# Antibody substitutions against a RelE/StbE family toxin

The target is a type II toxin-antitoxin system mRNA interferase toxin of the RelE/StbE family, from the Patescibacteria group.

Target sequence: MKIAKSPSFKDSFEKRGNEKLKSALERRLKLFVDDPFHKWLHNHPLKGEYAGHRSINITGDYRAIYIPDGSGCAIFIEFGTHDQLYGK

Starting antibody Fv, numbered sequentially along each chain: VH: EVQLVESGGGLVQPGGSLRLSCAASGFTLGGYSMHWVRQAPGKGLEWVASINPHYDLDSYADSVKGRFTISADTSKNTAYLQMNSLRAEDTAVYYCARVNLVIVRGRGGGGALALDYWGQGTLVTVSS VL: DIQMTQSPSSLSASVGDRVTITCRASQSIDDYLAWYQQKPGKAPKLLIYSASSLQSGVPSRFSGSRSGTDFTLTISSLQPEDFATYYCQQLNLGPWTFGQGTKVEIK

Predicted starting complex, target first:
Amino acid sequence: MKIAKSPSFKDSFEKRGNEKLKSALERRLKLFVDDPFHKWLHNHPLKGEYAGHRSINITGDYRAIYIPDGSGCAIFIEFGTHDQLYGK
Amino acid sequence: EVQLVESGGGLVQPGGSLRLSCAASGFTLGGYSMHWVRQAPGKGLEWVASINPHYDLDSYADSVKGRFTISADTSKNTAYLQMNSLRAEDTAVYYCARVNLVIVRGRGGGGALALDYWGQGTLVTVSS
Amino acid sequence: DIQMTQSPSSLSASVGDRVTITCRASQSIDDYLAWYQQKPGKAPKLLIYSASSLQSGVPSRFSGSRSGTDFTLTISSLQPEDFATYYCQQLNLGPWTFGQGTKVEIK
């Protein structure tokens, strides 16, 4: 699995992250590259305005949203808690 | 109007090379993931390769890894498929297609995943 | 890789018939499934995306549905222009794979 981080993902992580979350994100992205459907990731599709996007769990209430590129690639577009991502 | 036009197909000997082009109009190619899909005569569709020009990500079907290279020139609004070490089983009509999803911006660039526009195809024949 | 199994591989039908075509995924793909129509000598045309959503400009006689890993394309009243080959495609993760196709022929 190949991954990329969009500018929006980098911006959201800069606003919401810290060193503990950076370490957690790195561990979960490594797990995602090796086994994107590992049960700890809770990898699942999103609906509604996020149709075509998927979510994985990072730690606690934090999630990373990505777009599957359809060729073994995933583009991460946003990082945050459940409320930050879906509460608007 | 969105259009995709493939070119560069033809007859080539086994072991030979061809470069296919996919000229896009009606949209900015660099904002989309572009795909090559092939269809052998009388057979079904087979995904071949993809490129996301914005993130410089590419991927390949196992049957073409190491032999084919997908690329894009956003200044010419054109995607390419360089095909090397061609084999008889590579004989097919090659289509380029666009994903129904704008991925240049964050969540606001989304739509549902599908190949919403296809070119007319270009025939590649690999025969001695 | 996720294998898509289409059935039937061909069928014969008359104008006005209700036609159903089925794809089964080898594992969960959620709603990430598209249906395409292809006529001889032409490129495929998108009909349905996200398992059940109708692409703009496609007649309402086409519909898609999902039950688990089973997906169905339905043509409620077959028209002369609907005689074609139909493909499903999974768009979840890994290589985006196609079903082998279903040819719909005039009876």
């Amino acid at each position: 699995m190949k991954i990329a981080k969009s500018p929006s993902f980098k911006d959201s992580f800069e606003k919401r992250g810290n060193e503990k979350l950076k370490s957690a994100l790195e561990r979960r992205l490594k797990l995602f590259v090796d086994d994107p459907f590992h049960k700890w990731l809770h990898n699942h599709p999103l609906k509604g305005e996020y149709a075509g996007h998927r979510s994985i769990n990072i730690t606690g209430d934090y999630r990373a949203i990505y777009i599957p590129d359809g060729s073994g690639c995933a583009i991460f577009i946003e990082f945050g808690t459940h409320d930050q991502l879906y509460g608007k | 109007e969105v259009q995709l036009v493939e070119s560069g197909g033809g007859l080539v000997q086994p072991g030979g090379s061809l470069r296919l082009s996919c000229a896009a109009s009606g949209f900015t190619l660099g904002g989309y993931s572009m795909h090559w899909v092939r269809q052998a005569p009388g057979k079904g569709l087979e995904w071949v390769a993809s490129i996301n020009p914005h993130y410089d990500l590419d991927s390949y079907a196992d049957s073409v890894k190491g032999r084919f290279t997908i690329s894009a020139d956003t200044s010419k609004n054109t995607a390419y498929l360089q095909m090397n070490s061609l084999r008889a089983e590579d004989t097919a009509v090659y289509y380029c297609a666009r994903v129904n999803l704008v991925i240049v911006r964050g969540r606001g660039g989304g739509g549902a995943l599908a190949l919403d526009y296809w070119g007319q195809g270009t025939l590649v024949t690999v025969s001695s | 890789d996720i294998q898509m199994t289409q059935s039937p591989s061909s069928l014969s039908a008359s104008v006005g018939d209700r036609v159903t075509i089925t794809c089964r995924a080898s594992q969960s793909i959620d709603d990430y499934l598209a249906w395409y129509q292809q006529k001889p000598g032409k490129a495929p045309k998108l009909l349905i995306y996200s398992a059940s959503s109708l692409q703009s400009g496609v007649p309402s006689r086409f519909s898609g549905s999902r039950s688990g890993t089973d997906f169905t394309l339905t043509i409620s009243s077959l028209q002369p222009e609907d005689f074609a080959t139909y493909y499903c495609q999974q768009l979840n993760l890994g290589p985006w794979t196609f079903g082998q196709g279903t040819k719909v022929e005039i009876k």

All structures and binding effects here are computed estimates that experiments would have to confirm.

## 1. Light D30Q

Light Asp30, in CDR-L1, rests against target Pro45 and forms a salt bridge with target Arg54. Does predicted binding go down after D30Q?

No, it stays about level, and the starting design is retained. Glutamine removes the charge, but the mutant cannot be placed reliably on the target, so its contacts are unknown.

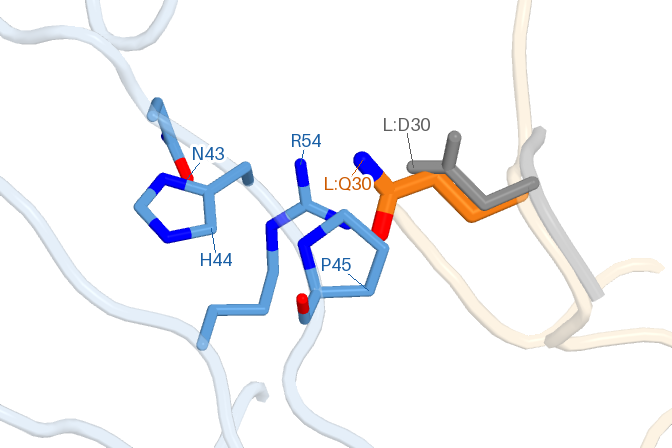
Light D30Q overlaid on the earlier pose, with the old side chain gray, the new one orange, and target residues including Pro45 and Arg54 blue. Here and below, any dashes link polar atoms that lie close in one sampled model; the text counts only contacts that most of the models share.

## 2. Heavy G110R

Heavy Gly110, in CDR-H3, has no consistent contact with the target. Should we expect G110R to leave binding intact, or change it?

The predicted change is for the better, and G110R is carried forward. The arginine only grazes target Ala51, Gly52 and His53. Elsewhere, heavy His35 and Val99 engage target Gly70, while light Leu93 leaves target Met1 and Phe37. The benefit may therefore come indirectly, from a resettled interface.

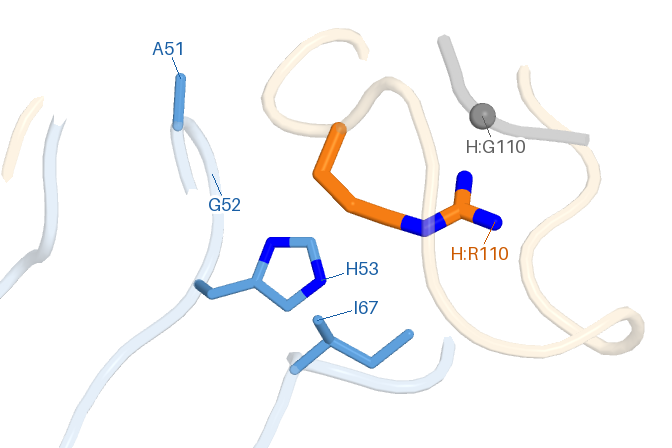
Heavy G110R near target Ala51, Gly52 and His53, with the old binder overlaid on the new pose.

## 3. Light L93M

Light Leu93, in CDR-L3, now lies against target Tyr66, Pro68 and Ala74. What is the consequence of L93M for binding?

Predicted binding is reduced, so leucine stays. Methionine keeps target Tyr66 and reaches Met1, but gives up Pro68 and Ala74. A flexible, unbranched chain may fit this nonpolar patch less well than a branched one.

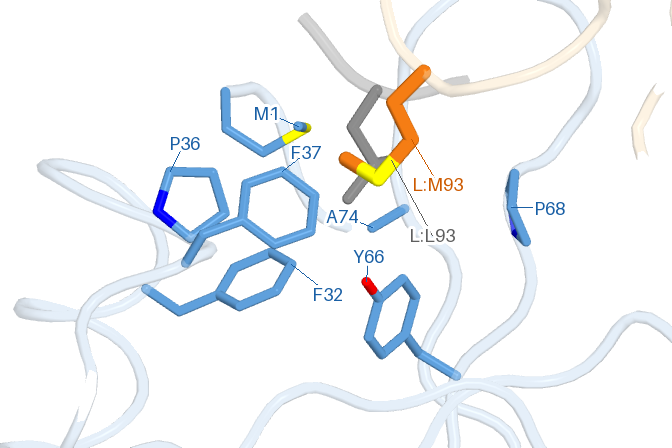
Light L93M with target Met1, Tyr66, Pro68 and Ala74.

## 4. Heavy Y55I

Heavy Tyr55, in CDR-H2, covers Ala4 and Ile75 on the target's strands. Briefly, what does Y55I do to binding?

It severely impairs predicted binding and is dropped. No reliable pose emerges, so the reason is tentative: isoleucine may be unable to replace the broad, flat surface of the ring.

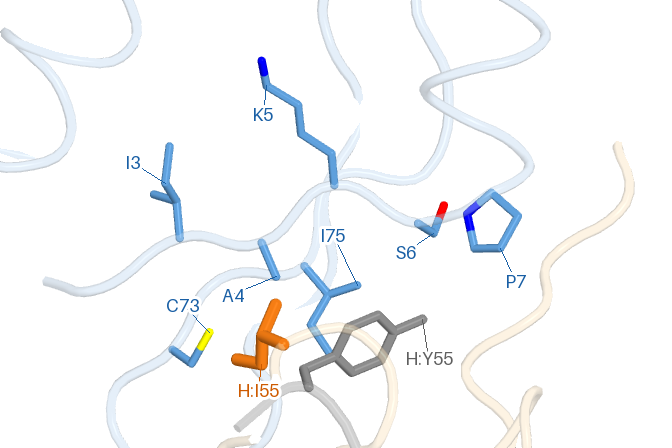
Heavy Y55I with target Ala4, Ser6 and Ile75.

## 5. Heavy D58E

Heavy Asp58, in CDR-H2, holds target Lys2 through a backbone hydrogen bond and a salt bridge. Imagine the best design so far with only D58E added: how would its affinity compare?

Its computed affinity is lower, and aspartate remains. The longer glutamate keeps the backbone bond but loses the salt bridge despite having the same charge. That loss need not be the cause, as the extra length may itself be awkward here.

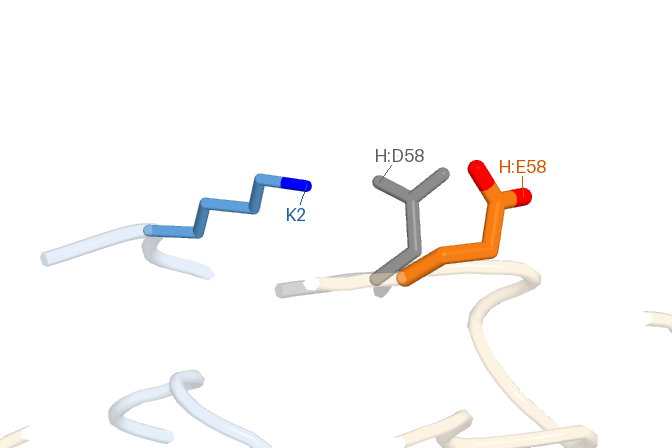
Heavy D58E beside target Lys2.

## 6. Heavy Y55L

Heavy Tyr55 still sits against target Ala4 and Ile75. Does predicted binding fall after Y55L?

Yes, it falls steeply, and tyrosine is kept. The mutant's placement is too uncertain to read contacts from. Since leucine and isoleucine are both nonpolar, hydrophobicity alone seems insufficient at this position.

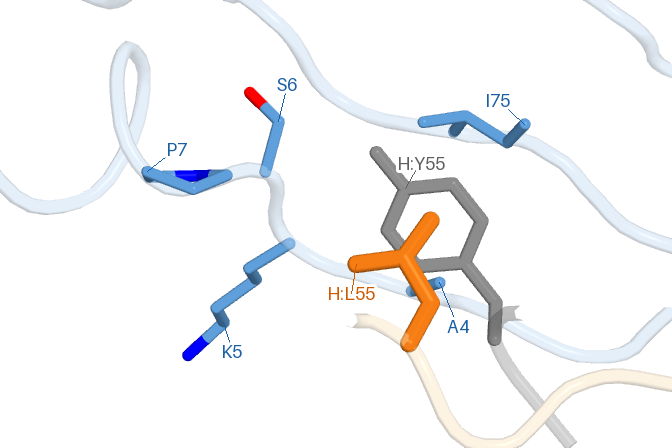
Heavy Y55L with target Ala4, Ser6 and Ile75.

## 7. Light N92L

Light Asn92, in CDR-L3, only brushes target Phe37 and Gly72. Is N92L expected to preserve binding, or alter it?

It alters predicted binding greatly for the better, and joins heavy G110R in the best design so far. Leucine settles against target Phe37. Light Tyr32 also gains contact with target Arg54, and heavy Ser33 hydrogen-bonds to target Ser71. A nonpolar side chain probably covers the phenyl ring more favorably than a polar amide does.

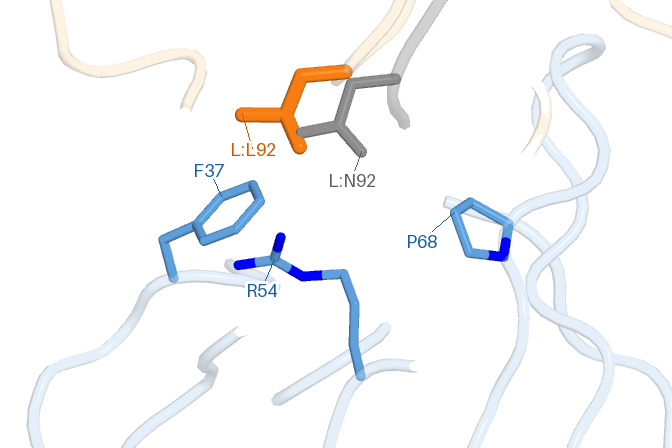
Light N92L with target Phe37, Arg54 and Pro68.

## 8. Heavy R107L

Heavy Arg107, in CDR-H3, forms salt bridges with target Glu49 and Glu78, and both leans on and hydrogen-bonds to target Tyr50. How can the effect of R107L be summarized?

Predicted binding is essentially unaltered, so arginine stays. Leucine merely skims target Ile77, but heavy Gly106 gains a backbone hydrogen bond to target Ser8, and heavy Leu113 meets target Asp69. These gains may offset the losses, or the salt bridges may contribute little.

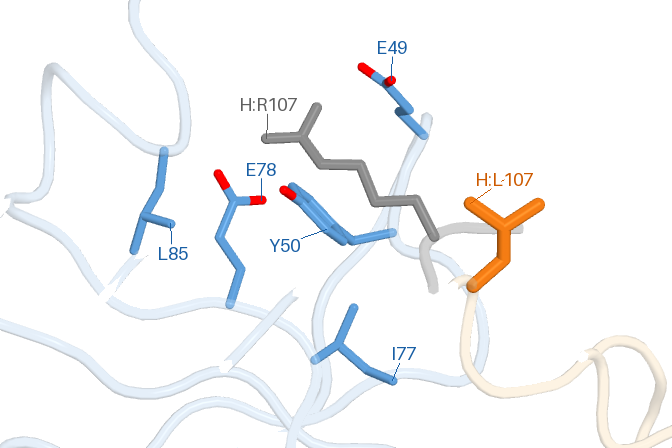
Heavy R107L with target Glu49, Tyr50, Ile77 and Glu78.

## 9. Heavy G109Y

Heavy Gly109, in CDR-H3, makes faint contact with target Ala51, His53 and Ile67. In short, how does G109Y affect binding?

It has no clear predicted effect and is not adopted. The tyrosine only grazes target Ile67, so its large ring probably adds little buried surface.

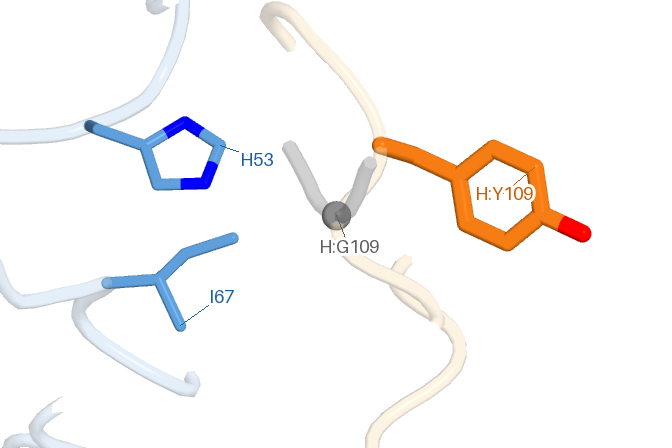
Heavy G109Y near target His53 and Ile67.

## 10. Light L93I

In the best design so far, light Leu93 rests on target Phe37. If a mutant differs only by L93I, how does its affinity compare?

Modelled affinity is comparable, and leucine is retained. Isoleucine keeps target Phe37 and adds Pro36, suggesting that either branched nonpolar side chain suits this target loop.

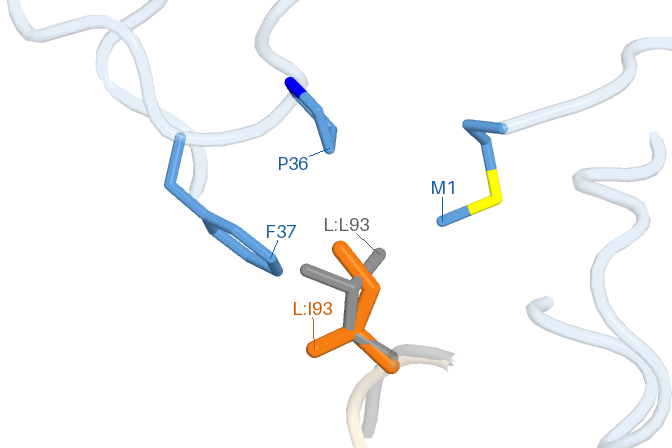
Light L93I with target Met1, Pro36 and Phe37.

## 11. Heavy Y55L

With light Leu92 now in place, heavy Tyr55 continues to cover target Ala4 and Ile75. Does Y55L lower predicted binding in this background?

Yes, again by a large margin, and tyrosine stays. This time leucine is seen touching the same target residues, so the local contacts do not explain the drop. Farther away, hydrogen bonds from heavy Ser33 to target Ser71 and heavy His35 to target Gly70 disappear, while heavy Ser50 gains one to target Ser71. The ring may help seat the wider interface.

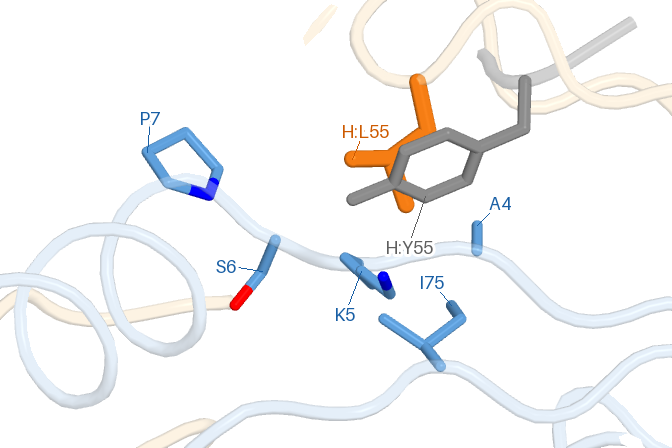
Heavy Y55L beside target Ala4, Ser6 and Ile75.

## 12. Heavy V99F

Heavy Val99, in CDR-H3, touches target Gly70. Should V99F leave binding as it is, or change it?

It changes predicted binding for the better and is carried forward. Phenylalanine lies against target Asp69, and the binder shifts. Heavy His35, Trp47 and Tyr55 gain packing against target Gly70, Ser71 and Ser6 respectively, while heavy Ser33 and His35 lose hydrogen bonds to target Ser71 and Gly70. The larger side chain plausibly gives a snugger fit that outweighs those losses.

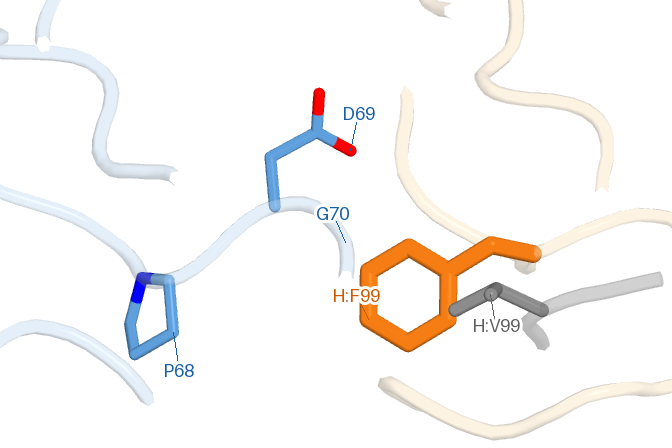
Heavy V99F with target Pro68, Asp69 and Gly70.

## 13. Heavy D58I

Heavy Asp58 retains its backbone hydrogen bond and salt bridge to target Lys2. What does D58I mean for binding?

Computed binding is about the same, and the substitution is not kept. Isoleucine preserves the backbone bond but cannot form a salt bridge, which suggests that the charge pair is dispensable.

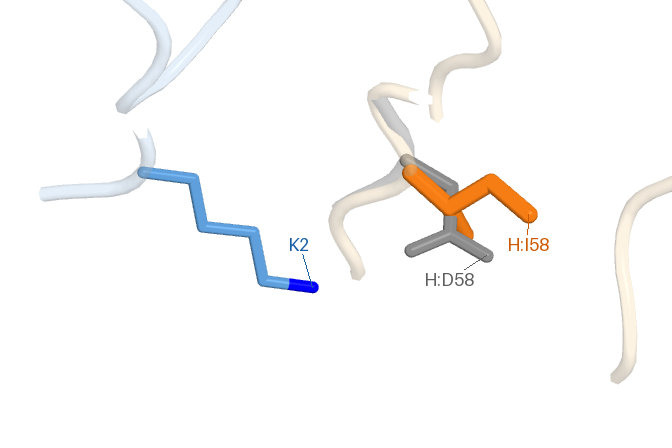
Heavy D58I beside target Lys2.

## 14. Heavy L101K

Heavy Leu101, in CDR-H3, sits against target Ile67 and Asp69. Briefly, what does L101K do to binding?

It impairs predicted binding, so leucine remains. Lysine still touches target Ile67 and forms a salt bridge with Asp69. Further along the loop, however, heavy Ile103, Arg105 and Gly106 lose their respective contacts with target Ile75, Asp11 and Ser8. The new charge pair probably cannot repay that disruption and the cost of placing a charge beside nonpolar surface.

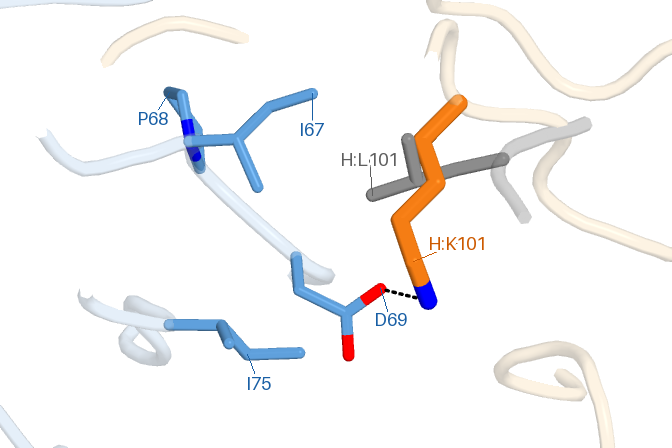
Heavy L101K with target Ile67, Asp69 and Ile75.

## 15. Heavy D58T

Heavy Asp58 engages target Lys2 through both backbone and charge. Picture the best design so far with D58T as its only difference: how would affinity compare?

Predicted affinity is roughly unchanged, and aspartate stays. Threonine keeps the backbone bond and replaces the salt bridge with a hydrogen bond. With both neutral replacements tolerated, glutamate's penalty more likely reflects its own fit than the missing salt bridge.

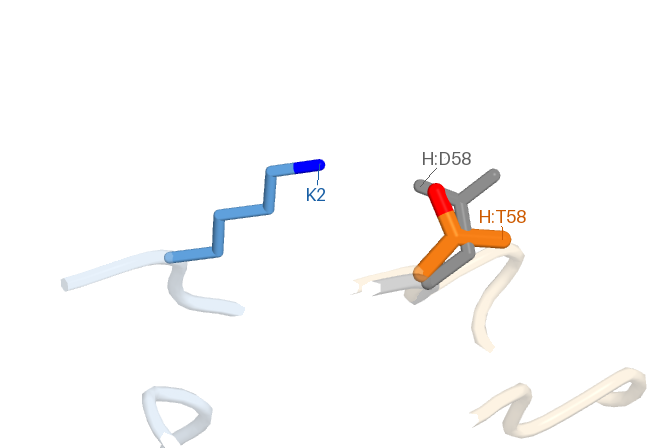
Heavy D58T beside target Lys2.

## 16. Heavy G108Q

Heavy Gly108, in CDR-H3, lightly brushes target His53 and Ile77. Does predicted binding go down after G108Q?

Yes, it does, and glycine is kept. Glutamine makes only glancing contact with target Glu49, His53 and Ile77, while heavy Arg105 loses its salt bridge to target Asp11. Glycine may permit a loop shape that supports this bridge.

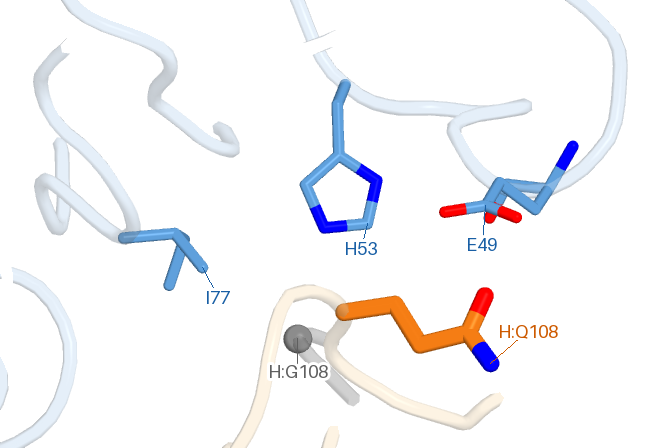
Heavy G108Q near target Glu49, His53 and Ile77.

## The final design and what the target wants

The best design overall combines heavy G110R/V99F with light N92L, and is predicted to bind far better than the starting antibody, with a confidently modelled interface.

Final sequence: VH: EVQLVESGGGLVQPGGSLRLSCAASGFTLGGYSMHWVRQAPGKGLEWVASINPHYDLDSYADSVKGRFTISADTSKNTAYLQMNSLRAEDTAVYYCARFNLVIVRGRGGRGALALDYWGQGTLVTVSS VL: DIQMTQSPSSLSASVGDRVTITCRASQSIDDYLAWYQQKPGKAPKLLIYSASSLQSGVPSRFSGSRSGTDFTLTISSLQPEDFATYYCQQLLLGPWTFGQGTKVEIK

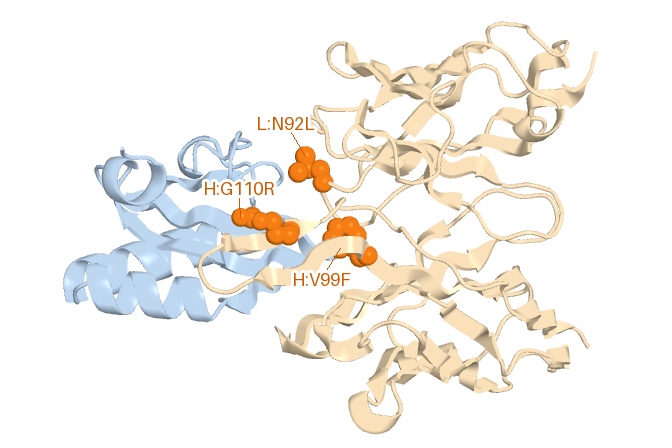
The final complex, with the target pale blue, the binder pale orange, and the side chains from heavy G110R/V99F and light N92L as orange spheres.

The predictions favor well-fitted aromatic and nonpolar side chains: tyrosine at heavy 55 over target Ala4, Ser6 and Ile75, phenylalanine at heavy 99 against target Asp69, and leucine at heavy 101 on target Ile67. Around target Phe37, they favor leucine at light 92 and either leucine or isoleucine at light 93. Arginine is preferred to glycine at heavy 110, despite little direct contact.

Modelled hydrogen bonds complete the interface, from heavy Ser33 and Asn52 to target Asp69, from heavy Ser59 and light Trp96 to target Ser71, and from the backbone of heavy 58 to target Lys2. The charges at light 30, heavy 58 and heavy 107 each appear replaceable.

The predictions argue most strongly against leucine or isoleucine at heavy 55. They also disfavor lysine at heavy 101, glutamate at heavy 58, methionine at light 93, and glutamine in place of the flexible heavy Gly108.